A binder for this site on glutathione peroxidase faces a chemically mixed surface. The site is built mostly from loops, in which aromatic and aliphatic side chains lie among lysines, an arginine and backbone groups able to form hydrogen bonds. The problem is to cover the nonpolar parts without leaving the polar groups beside them unpartnered.

The target sequence is: MASATSFYDFKPLDKRGQEVPLADYKGKVVLIVNTASKCGFTPQYEGLEKIYKSIKDKYPDDFTILGFPCNQFGGQEPGSNDEIQNFCLVNYGVSFPIMQKIDVNGEKASDLYEWLKAEKPGLMGLKRIKWNFEKFLVGRDGKVKGRWASTTKPESLEKPILDELEKSAGPAN

The starting design, a helical minibinder of 70 residues, is: GEEVAEVAARLRRLVRAPLERYQDYVSRRMEELEKEGSEEAEEEIERLLRRFSEFSEKAYSLMRRLKRLQ

Modelled complex:
């Protein structure tokens, strides 16, 4: 039984280069998004912040969004981590964690992103991240529950996220 | 004054509406291409997303400047 690799084994780096053990999110629902500040989809930060606050109001301790800046699509995230953090706060009031910039495809891809892609490939089994603002949803059990393309508006994800959050309460048998 | 803020808000809407329609088109076209599932379709998706991203970046930059007048 190959149970060695789980979501909770990864420790991506925060904006300061410090490890953030994903094991700290056990039992929580996590939305993972690769981001860019100079992309036409960057206004999705607005929608992400909206659903973040709306969901946290209902489940204050059970949900987060982790944004992973990435410069691989059109060179649309060239700035330093400090510049990226300032952009997100000033322009969109982002209150969820924006992590250290990473690669999501290729030889230097984040181990977390290689895992995400393997757990939930795109249509036709193609794993590659295609553009900025793809989304992965990880459930309370650490399993990838969904993957959505760059064009999916964050607001449309509120329902699937809430459905996952409600699973912990479990229906009466 | 308030007249300037009102004009700026109107201009932002004039930019936003066609941008939203373009995003809807991109979403529908991308779904069609994903169903084709070929390597050519994947390359077309990337070109589509690149073109939209370049257009919308300029549109959102303009809208941000206009918002400062509101």
């Amino acid at each position: 039984m190959a149970s060695a690799t789980s979501f909770y084994d990864f420790k991506p780096l925060d904006k300061r280069g410090q490890e953030v053990p994903l094991a700290d999110y056990k039992g929580k629902v996590v939305l993972i998004v690769n981001t860019a500040s100079k992309c036409g989809f960057t206004p999705q930060y607005e929608g992400l912040e909206k659903i973040y606050k709306s969901i946290k109001d209902k489940y204050p301790d059970d949900f987060t969004i982790l944004g992973f800046p990435c410069n691989q699509f059109g060179g649309q995230e060239p700035g330093s981590n400090d510049e990226i953090q300032n952009f997100c706060l000033v322009n969109y009031g982002v209150s969820f964690p924006i992590m250290q910039k990473i690669d999501v495809n290729g030889e230097k891809a984040s181990d977390l992103y290689e895992w995400l892609k393997a757990e939930k490939p795109g249509l036709m089994g193609l794993k590659r991240i295609k553009w900025n603002f793809e989304k992965f949803l990880v459930g309370r059990d650490g399993k990838v529950k969904g993957r959505w393309a760059s064009t999916t508006k964050p607001e449309s994800l509120e329902k699937p996220i809430l459905d996952e959050l409600e699973k912990s309460a479990g229906p009466a048998n | 004054g308030e007249e300037v803020a009102e004009v700026a808000a109107r201009l932002r809407r004039l930019v936003r509406a066609p941008l939203e329609r373009y995003q809807d088109y991109v979403s529908r076209r991308m779904e069609e291409l994903e169903k084709e599932g070929s390597e050519e379709a994947e390359e077309e998706i990337e070109r589509l997303l690149r073109r939209f991203s370049e257009f919308s970046e300029k549109a959102y930059s303009l809208m941000r400047r206009l918002k400062r007048l509101q």

All structures here are computed, and every verdict on binding is derived from their predicted interfaces, without measurement. The starting design has no reliably predicted position on the target. Each mutant is made from, and compared with, the best design so far, called the baseline. Substituted residues always belong to the binder, and the partners they contact belong to the target.

Against the starting design, Lys35 to Arg together with Ser53 to Asp likely wins on binding. A defined complex now appears. Asp53, in the second helix, lies against the target's Cys39, Phe41 and Trp131 and hydrogen bonds to Gln76, Trp131 and the backbone of Gly40. Arg35, in the first helix, only grazes Leu123 and Met124. A carboxylate can accept hydrogen bonds from several directions, which suggests that Asp53 matters more, although the pair is not separated. Both substitutions enter the baseline.

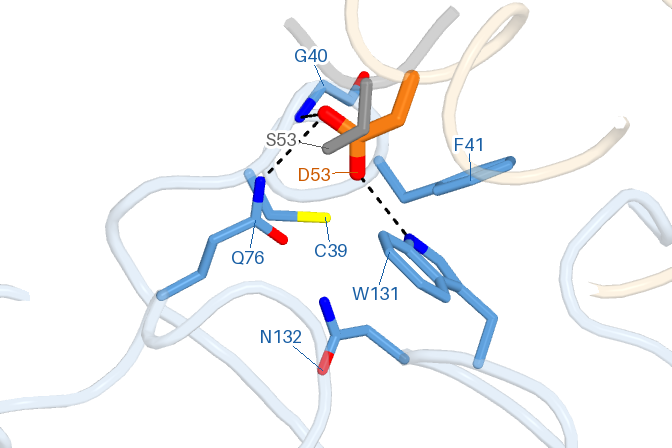
Ser53 to Asp near the target's Cys39, Gly40, Phe41, Gln76 and Trp131, with the old side chain gray, the new one orange and target residues blue. These views use one predicted model apiece and draw its polar contacts as dashes; the text follows the consensus of the predictions, so the two can differ.

The next mutant combines Glu34 to Leu with Glu46 to Lys, and it appears to impair binding severely. In the baseline, Glu34 rests against the target's Leu123 and Glu46 forms a salt bridge with Arg128, whereas the mutant cannot be placed with confidence. A lysine facing that arginine would turn attraction into repulsion, but Leu34 may share the blame. Neither is kept.

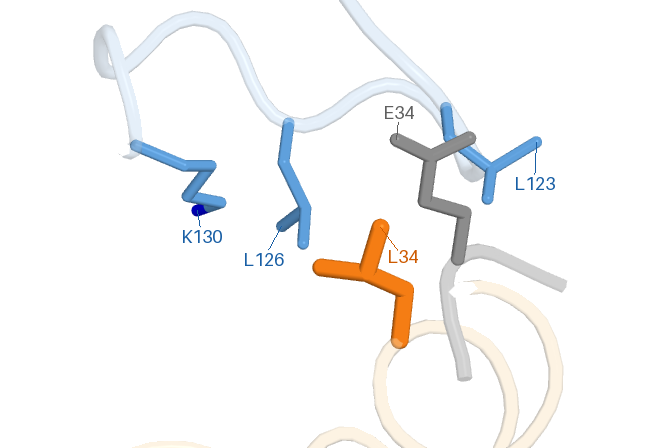
Glu34 to Leu beside the target's Leu123, Leu126 and Lys130.

The predicted effect of Gln23 to Arg is to strengthen binding. The arginine, in the first helix, preserves the glutamine's hydrogen bond to the backbone of Thr151 and also lies along Thr151 and Lys153. Elsewhere, the binder's Arg35 settles more fully against Leu123. The added contact from the longer side chain apparently outweighs the cost of bringing a positive charge near Lys153. Arg23 is carried forward.

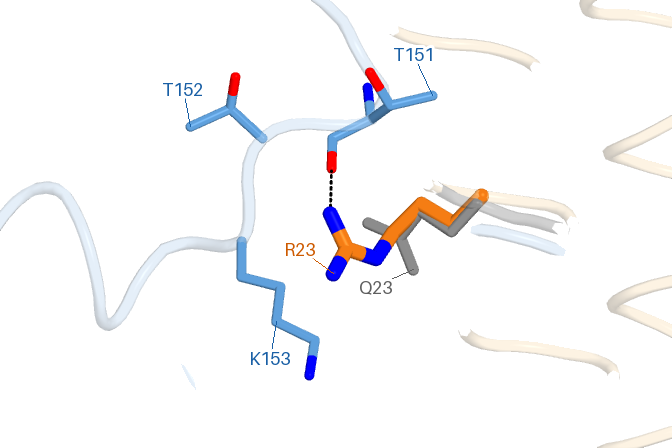
Gln23 to Arg with the target's Thr151, Thr152 and Lys153.

Relative to the baseline, a mutant bearing Arg23 to Gly, Val26 to Gln, Glu43 to Lys and Leu49 to Gln probably binds far worse. No dependable complex is obtained. Glycine removes the side chain just gained, while glutamines replace the nonpolar Val26, which lay against Thr151, and Leu49, which lay against Lys130 and Trp131. Lys43 adds positive charge where glutamate had brushed Arg128. Any of these could contribute, and all are discarded.

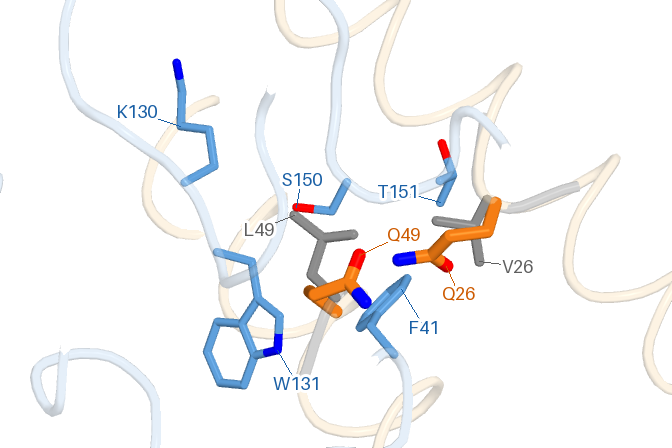
Leu49 to Gln and Val26 to Gln, overlaid on the baseline complex near the target's Phe41, Lys130, Trp131 and Thr151.

Following Glu57 to Lys, the target is expected to be bound better than by the baseline. The glutamate, in the second helix, only skims Cys39 and Gly40, whereas the lysine sits firmly against both, plausibly because its longer hydrocarbon chain can lie along the loop. The target's Phe41 also exchanges contact with Asp53 for contact with Leu49. Lys57 joins the baseline.

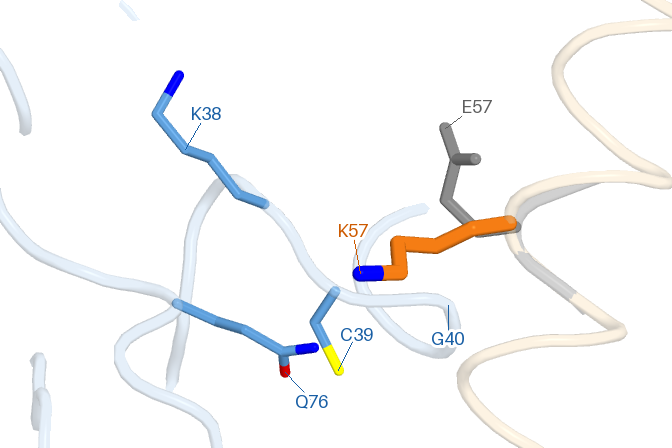
Glu57 to Lys alongside the target's Lys38, Cys39, Gly40 and Gln76.

Ala59 to Gly likely loses to the baseline on binding. Neither residue makes a lasting contact with the target, but the binder's Ser56 loses its hydrogen bond to the backbone of Gly40. Glycine favors helices much less than alanine does, so the cost may come from loosening this stretch of the second helix. Ala59 stays.

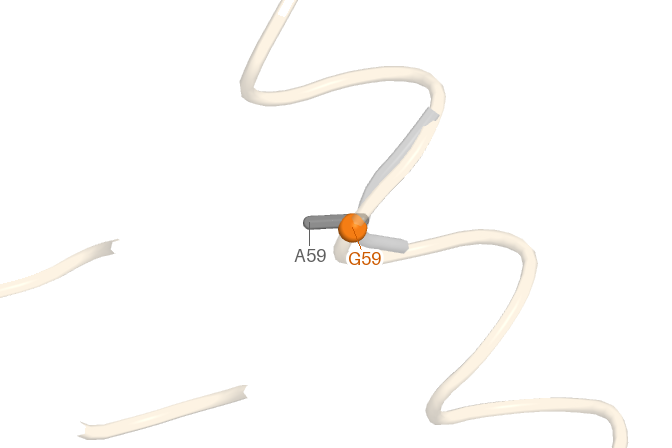
Ala59 to Gly, with no target residue close enough to be drawn.

Modelled next is Leu49 to Glu, which appears to impair binding greatly. The leucine lies against the target's Phe41, Trp131 and Lys130, and with glutamate in its place the binder has no credible docked position. Burying a carboxylate between aromatic rings means stripping away its water, a cost that the nearby lysine seemingly cannot repay. Leu49 is retained.

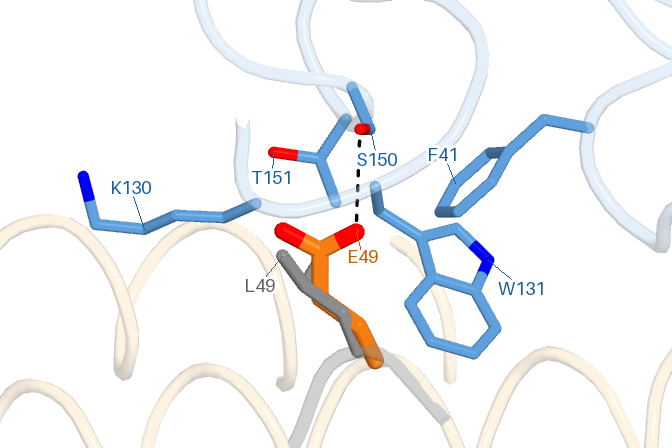
Leu49 to Glu among the target's Phe41, Lys130 and Trp131.

Ser61 to Ala is predicted to leave binding essentially as it is. This position in the second helix has no persistent target contact with either side chain, so the hydroxyl has no evident role at the interface. The baseline keeps its serine.

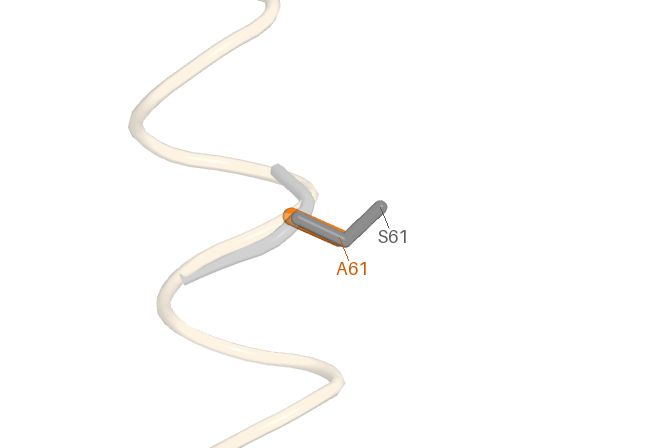
Ser61 to Ala, with no target residue within drawing range.

Compared with the baseline, the combination of Glu20 to Arg, Met30 to Gln, Glu34 to Gln and Ile45 to Leu probably binds much worse. Before the change, Glu20 forms a salt bridge with the target's Lys153, and Met30, Glu34 and Ile45 touch Thr151, Leu123 and Lys130 respectively. Afterwards the placement of the binder is uncertain. Charge reversal beside Lys153, already approached by Arg23, is a reasonable suspect, but it is not tested alone. The set is dropped.

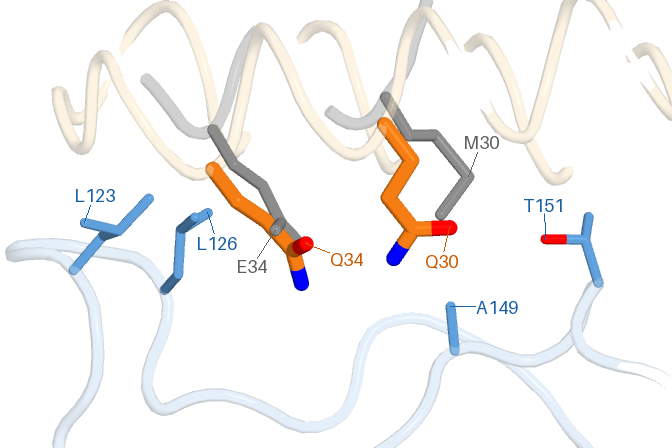
Glu34 to Gln and Met30 to Gln near the target's Leu123, Leu126, Ala149 and Thr151.

After Glu34 to Asp, Arg35 to Tyr, Glu42 to Asp and Phe52 to Met, the target is expected to be bound about as well as before. Asp34 trades side-chain packing at Leu123 for a hydrogen bond to its backbone, while Tyr35 and Met52 maintain the contacts with Leu123 and Phe41. Asp42 keeps its contact with Leu126 and its salt bridge to Lys130, and adds a bridge to Arg128. Elsewhere, Lys57 gains a hydrogen bond to the backbone of Lys38 and Val26 leaves Thr151. Conserved chemistry seems to be tolerated, though gains and losses could be cancelling. The baseline is unchanged.

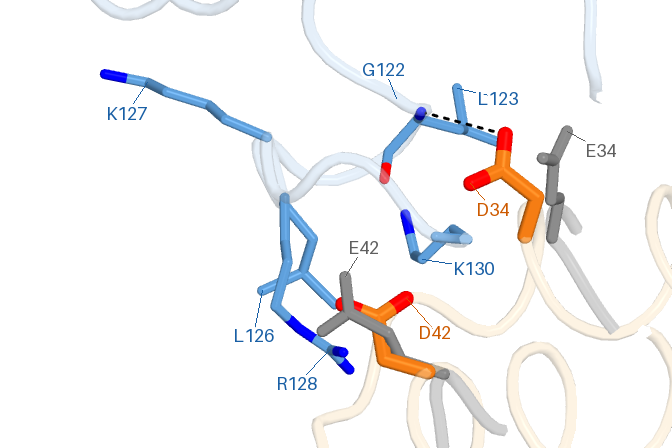
Glu42 to Asp and Glu34 to Asp facing the target's Leu123, Leu126, Arg128 and Lys130.

Against the baseline, Leu49 to Lys likely loses on binding. The lysine still touches Trp131 and hydrogen bonds to the backbone of Lys130, but it gives up Phe41. The interface also shifts: the binder's Val26 moves from Thr151 to Trp131, Met30 reaches Trp131 and Ser27 lies against Thr151, while the Glu20 salt bridge to Lys153 and the Glu42 contact with Leu126 disappear. Lysine's hydrocarbon stem may partly imitate leucine, which would explain a milder loss than with glutamate. Leucine remains in place.

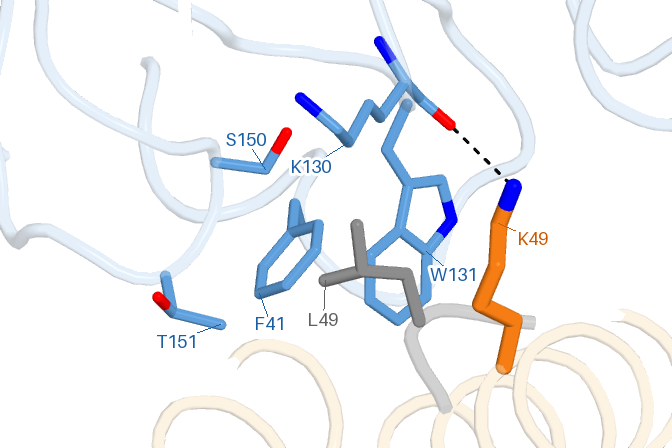
Leu49 to Lys with the target's Phe41, Lys130 and Trp131.

A mutant combining Ser27 to Ala, Glu46 to Ile, Phe52 to Leu and Tyr60 to Asn appears in the model to enhance binding. Ile46 forgoes the salt bridge to Arg128 but lies against Trp131 as well as Lys130, and the binder's Glu43 takes over the bridge. Leu52 still meets Phe41, which Asp53 touches again. Asn60 exchanges tyrosine's contact with Pro43 for a hydrogen bond to the backbone of Gly40, as Ser56 loses its own. Ala27 cannot hydrogen bond to Thr151 as serine did, and Val26 also withdraws from that residue. Wider nonpolar cover of Trp131, with Arg128 still paired, is a plausible source of the gain, but no substitution can be credited individually. All four are adopted.

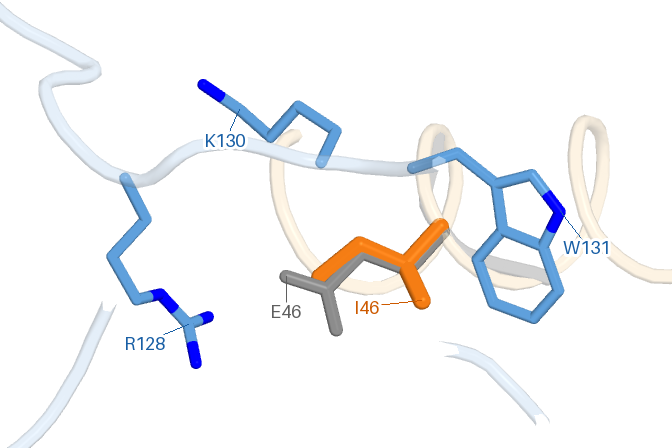
Glu46 to Ile next to the target's Arg128, Lys130 and Trp131.

Asp53 to Pro is predicted to weaken binding drastically. The complex is no longer well defined. Proline cannot reproduce the aspartate's hydrogen bonds to Gly40, Gln76 and Trp131, and it also tends to kink a helix, so the loss may be both chemical and structural. Asp53 is preserved.

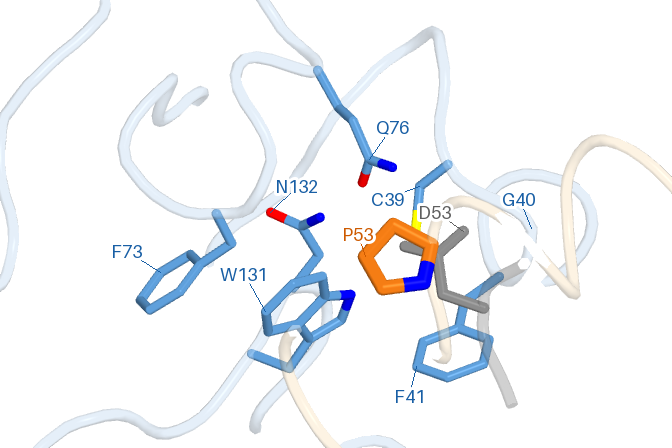
Asp53 to Pro, overlaid on the baseline complex near the target's Cys39, Gly40, Phe41, Gln76 and Trp131.

Relative to the baseline, Arg50 to Glu probably binds far worse. Both side chains lie against Trp131, and the only other change is that Asp53 slips off Phe41, so the contacts do not account for so large a loss. Arginine may interact favorably with the indole ring, or glutamate may repel the binder's own Asp53 one turn away, but both ideas are conjecture. Arg50 stays.

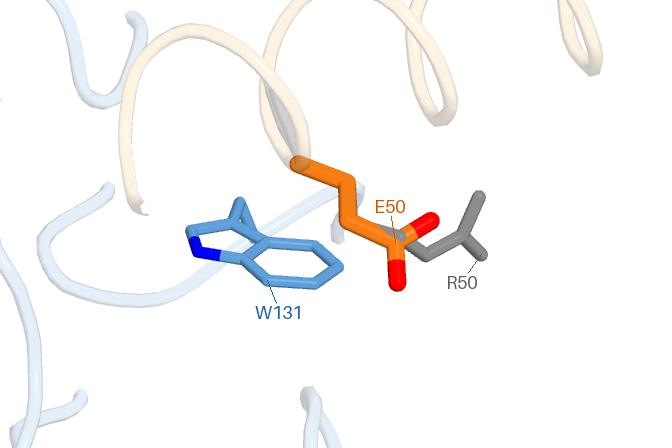
Arg50 to Glu beside the target's Trp131.

Following Gly1 to Ser, Leu52 to Phe, Lys57 to Ala and Arg68 to Pro, the target is expected to be bound less well. Ala57 loses Cys39 and scarcely reaches Gly40. Phe52 touches Thr151 as well as Phe41, and Val26 returns to Thr151, but Leu49 loses Phe41. Positions 1 and 68 make no stable target contact, although proline could disturb the end of the second helix. Shortening residue 57 fits the earlier benefit of lysine there, without being established as the cause. None is retained.

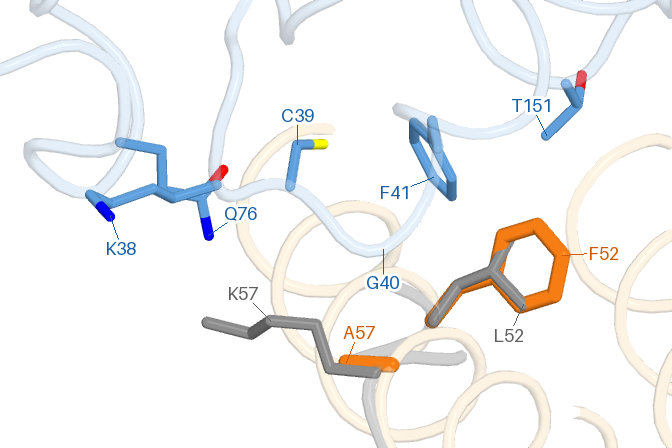
Lys57 to Ala and Leu52 to Phe near the target's Cys39, Gly40, Phe41 and Thr151.

Glu6 to Arg likely ties with the baseline on binding. Neither side chain engages the target from this early part of the first helix, which presumably explains why reversing the charge matters so little. The substitution is not adopted.

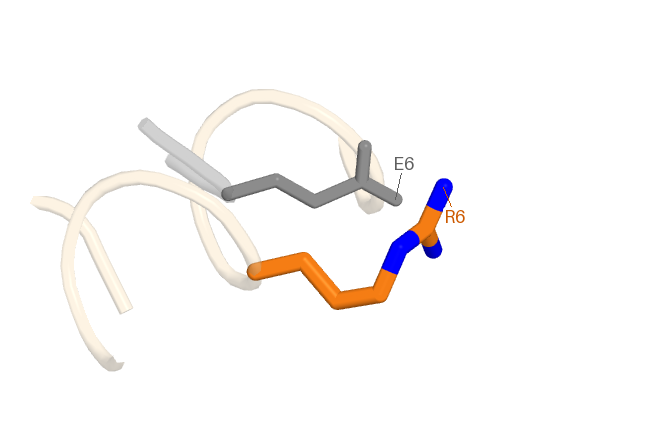
Glu6 to Arg, with no target residue near enough to appear.

Ser56 to Ala, as modelled, appears to leave binding unaffected. Alanine sits against Gly40 as serine does, and the hydroxyl had already lost its hydrogen bond there. Asp53 again parts from Phe41, this time without evident cost. The baseline keeps Ser56.

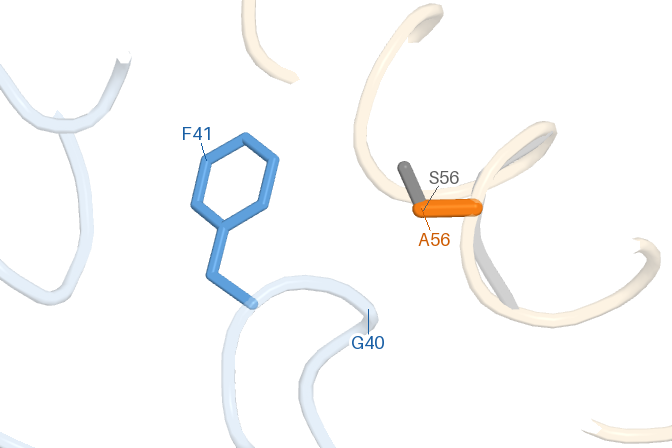
Ser56 to Ala against the target's Gly40 and Phe41.

The best design overall therefore carries Gln23 to Arg, Ser27 to Ala, Lys35 to Arg, Glu46 to Ile, Phe52 to Leu, Ser53 to Asp, Glu57 to Lys and Tyr60 to Asn. Its interface is confidently modelled, and it is predicted to bind far better than the starting design.

Its sequence is: GEEVAEVAARLRRLVRAPLERYRDYVARRMEELEREGSEEAEEEIIRLLRRLDEFSKKANSLMRRLKRLQ

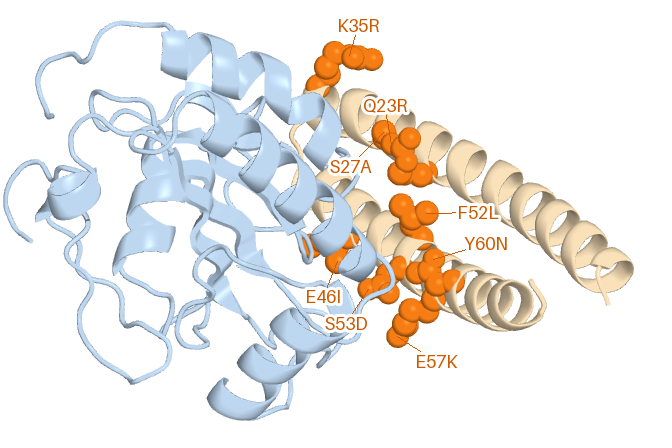
The final complex, with the target pale blue, the binder pale orange and the side chains that differ from the start shown as orange spheres.

The predictions favor a binder whose second helix covers the target's Phe41 and Trp131. That calls for leucine at binder position 49, flanked by nonpolar residues at 46 and 52, with arginine at 50. Aspartate at 53 supplies hydrogen bonds to Gly40, Gln76 and Trp131, and a long lysine at 57, a small residue at 56 and asparagine at 60 follow the same Gly40 loop. At the margins, acidic residues at 42 and 43 pair with the target's Arg128 and Lys130, Glu20 pairs with Lys153, Arg23 lies along Thr151, and positions 34 and 35 meet Leu123.

The predictions disfavor either charge at position 49, glutamate at 50, proline at 53 and glycine at 59. On weaker evidence from combined substitutions, they also argue against turning the acids that face Arg128 and Lys153 into bases. Charge is best chosen position by position, since this lysine-rich site is modelled to prefer basic side chains at 23, 50 and 57 over the alternatives tried.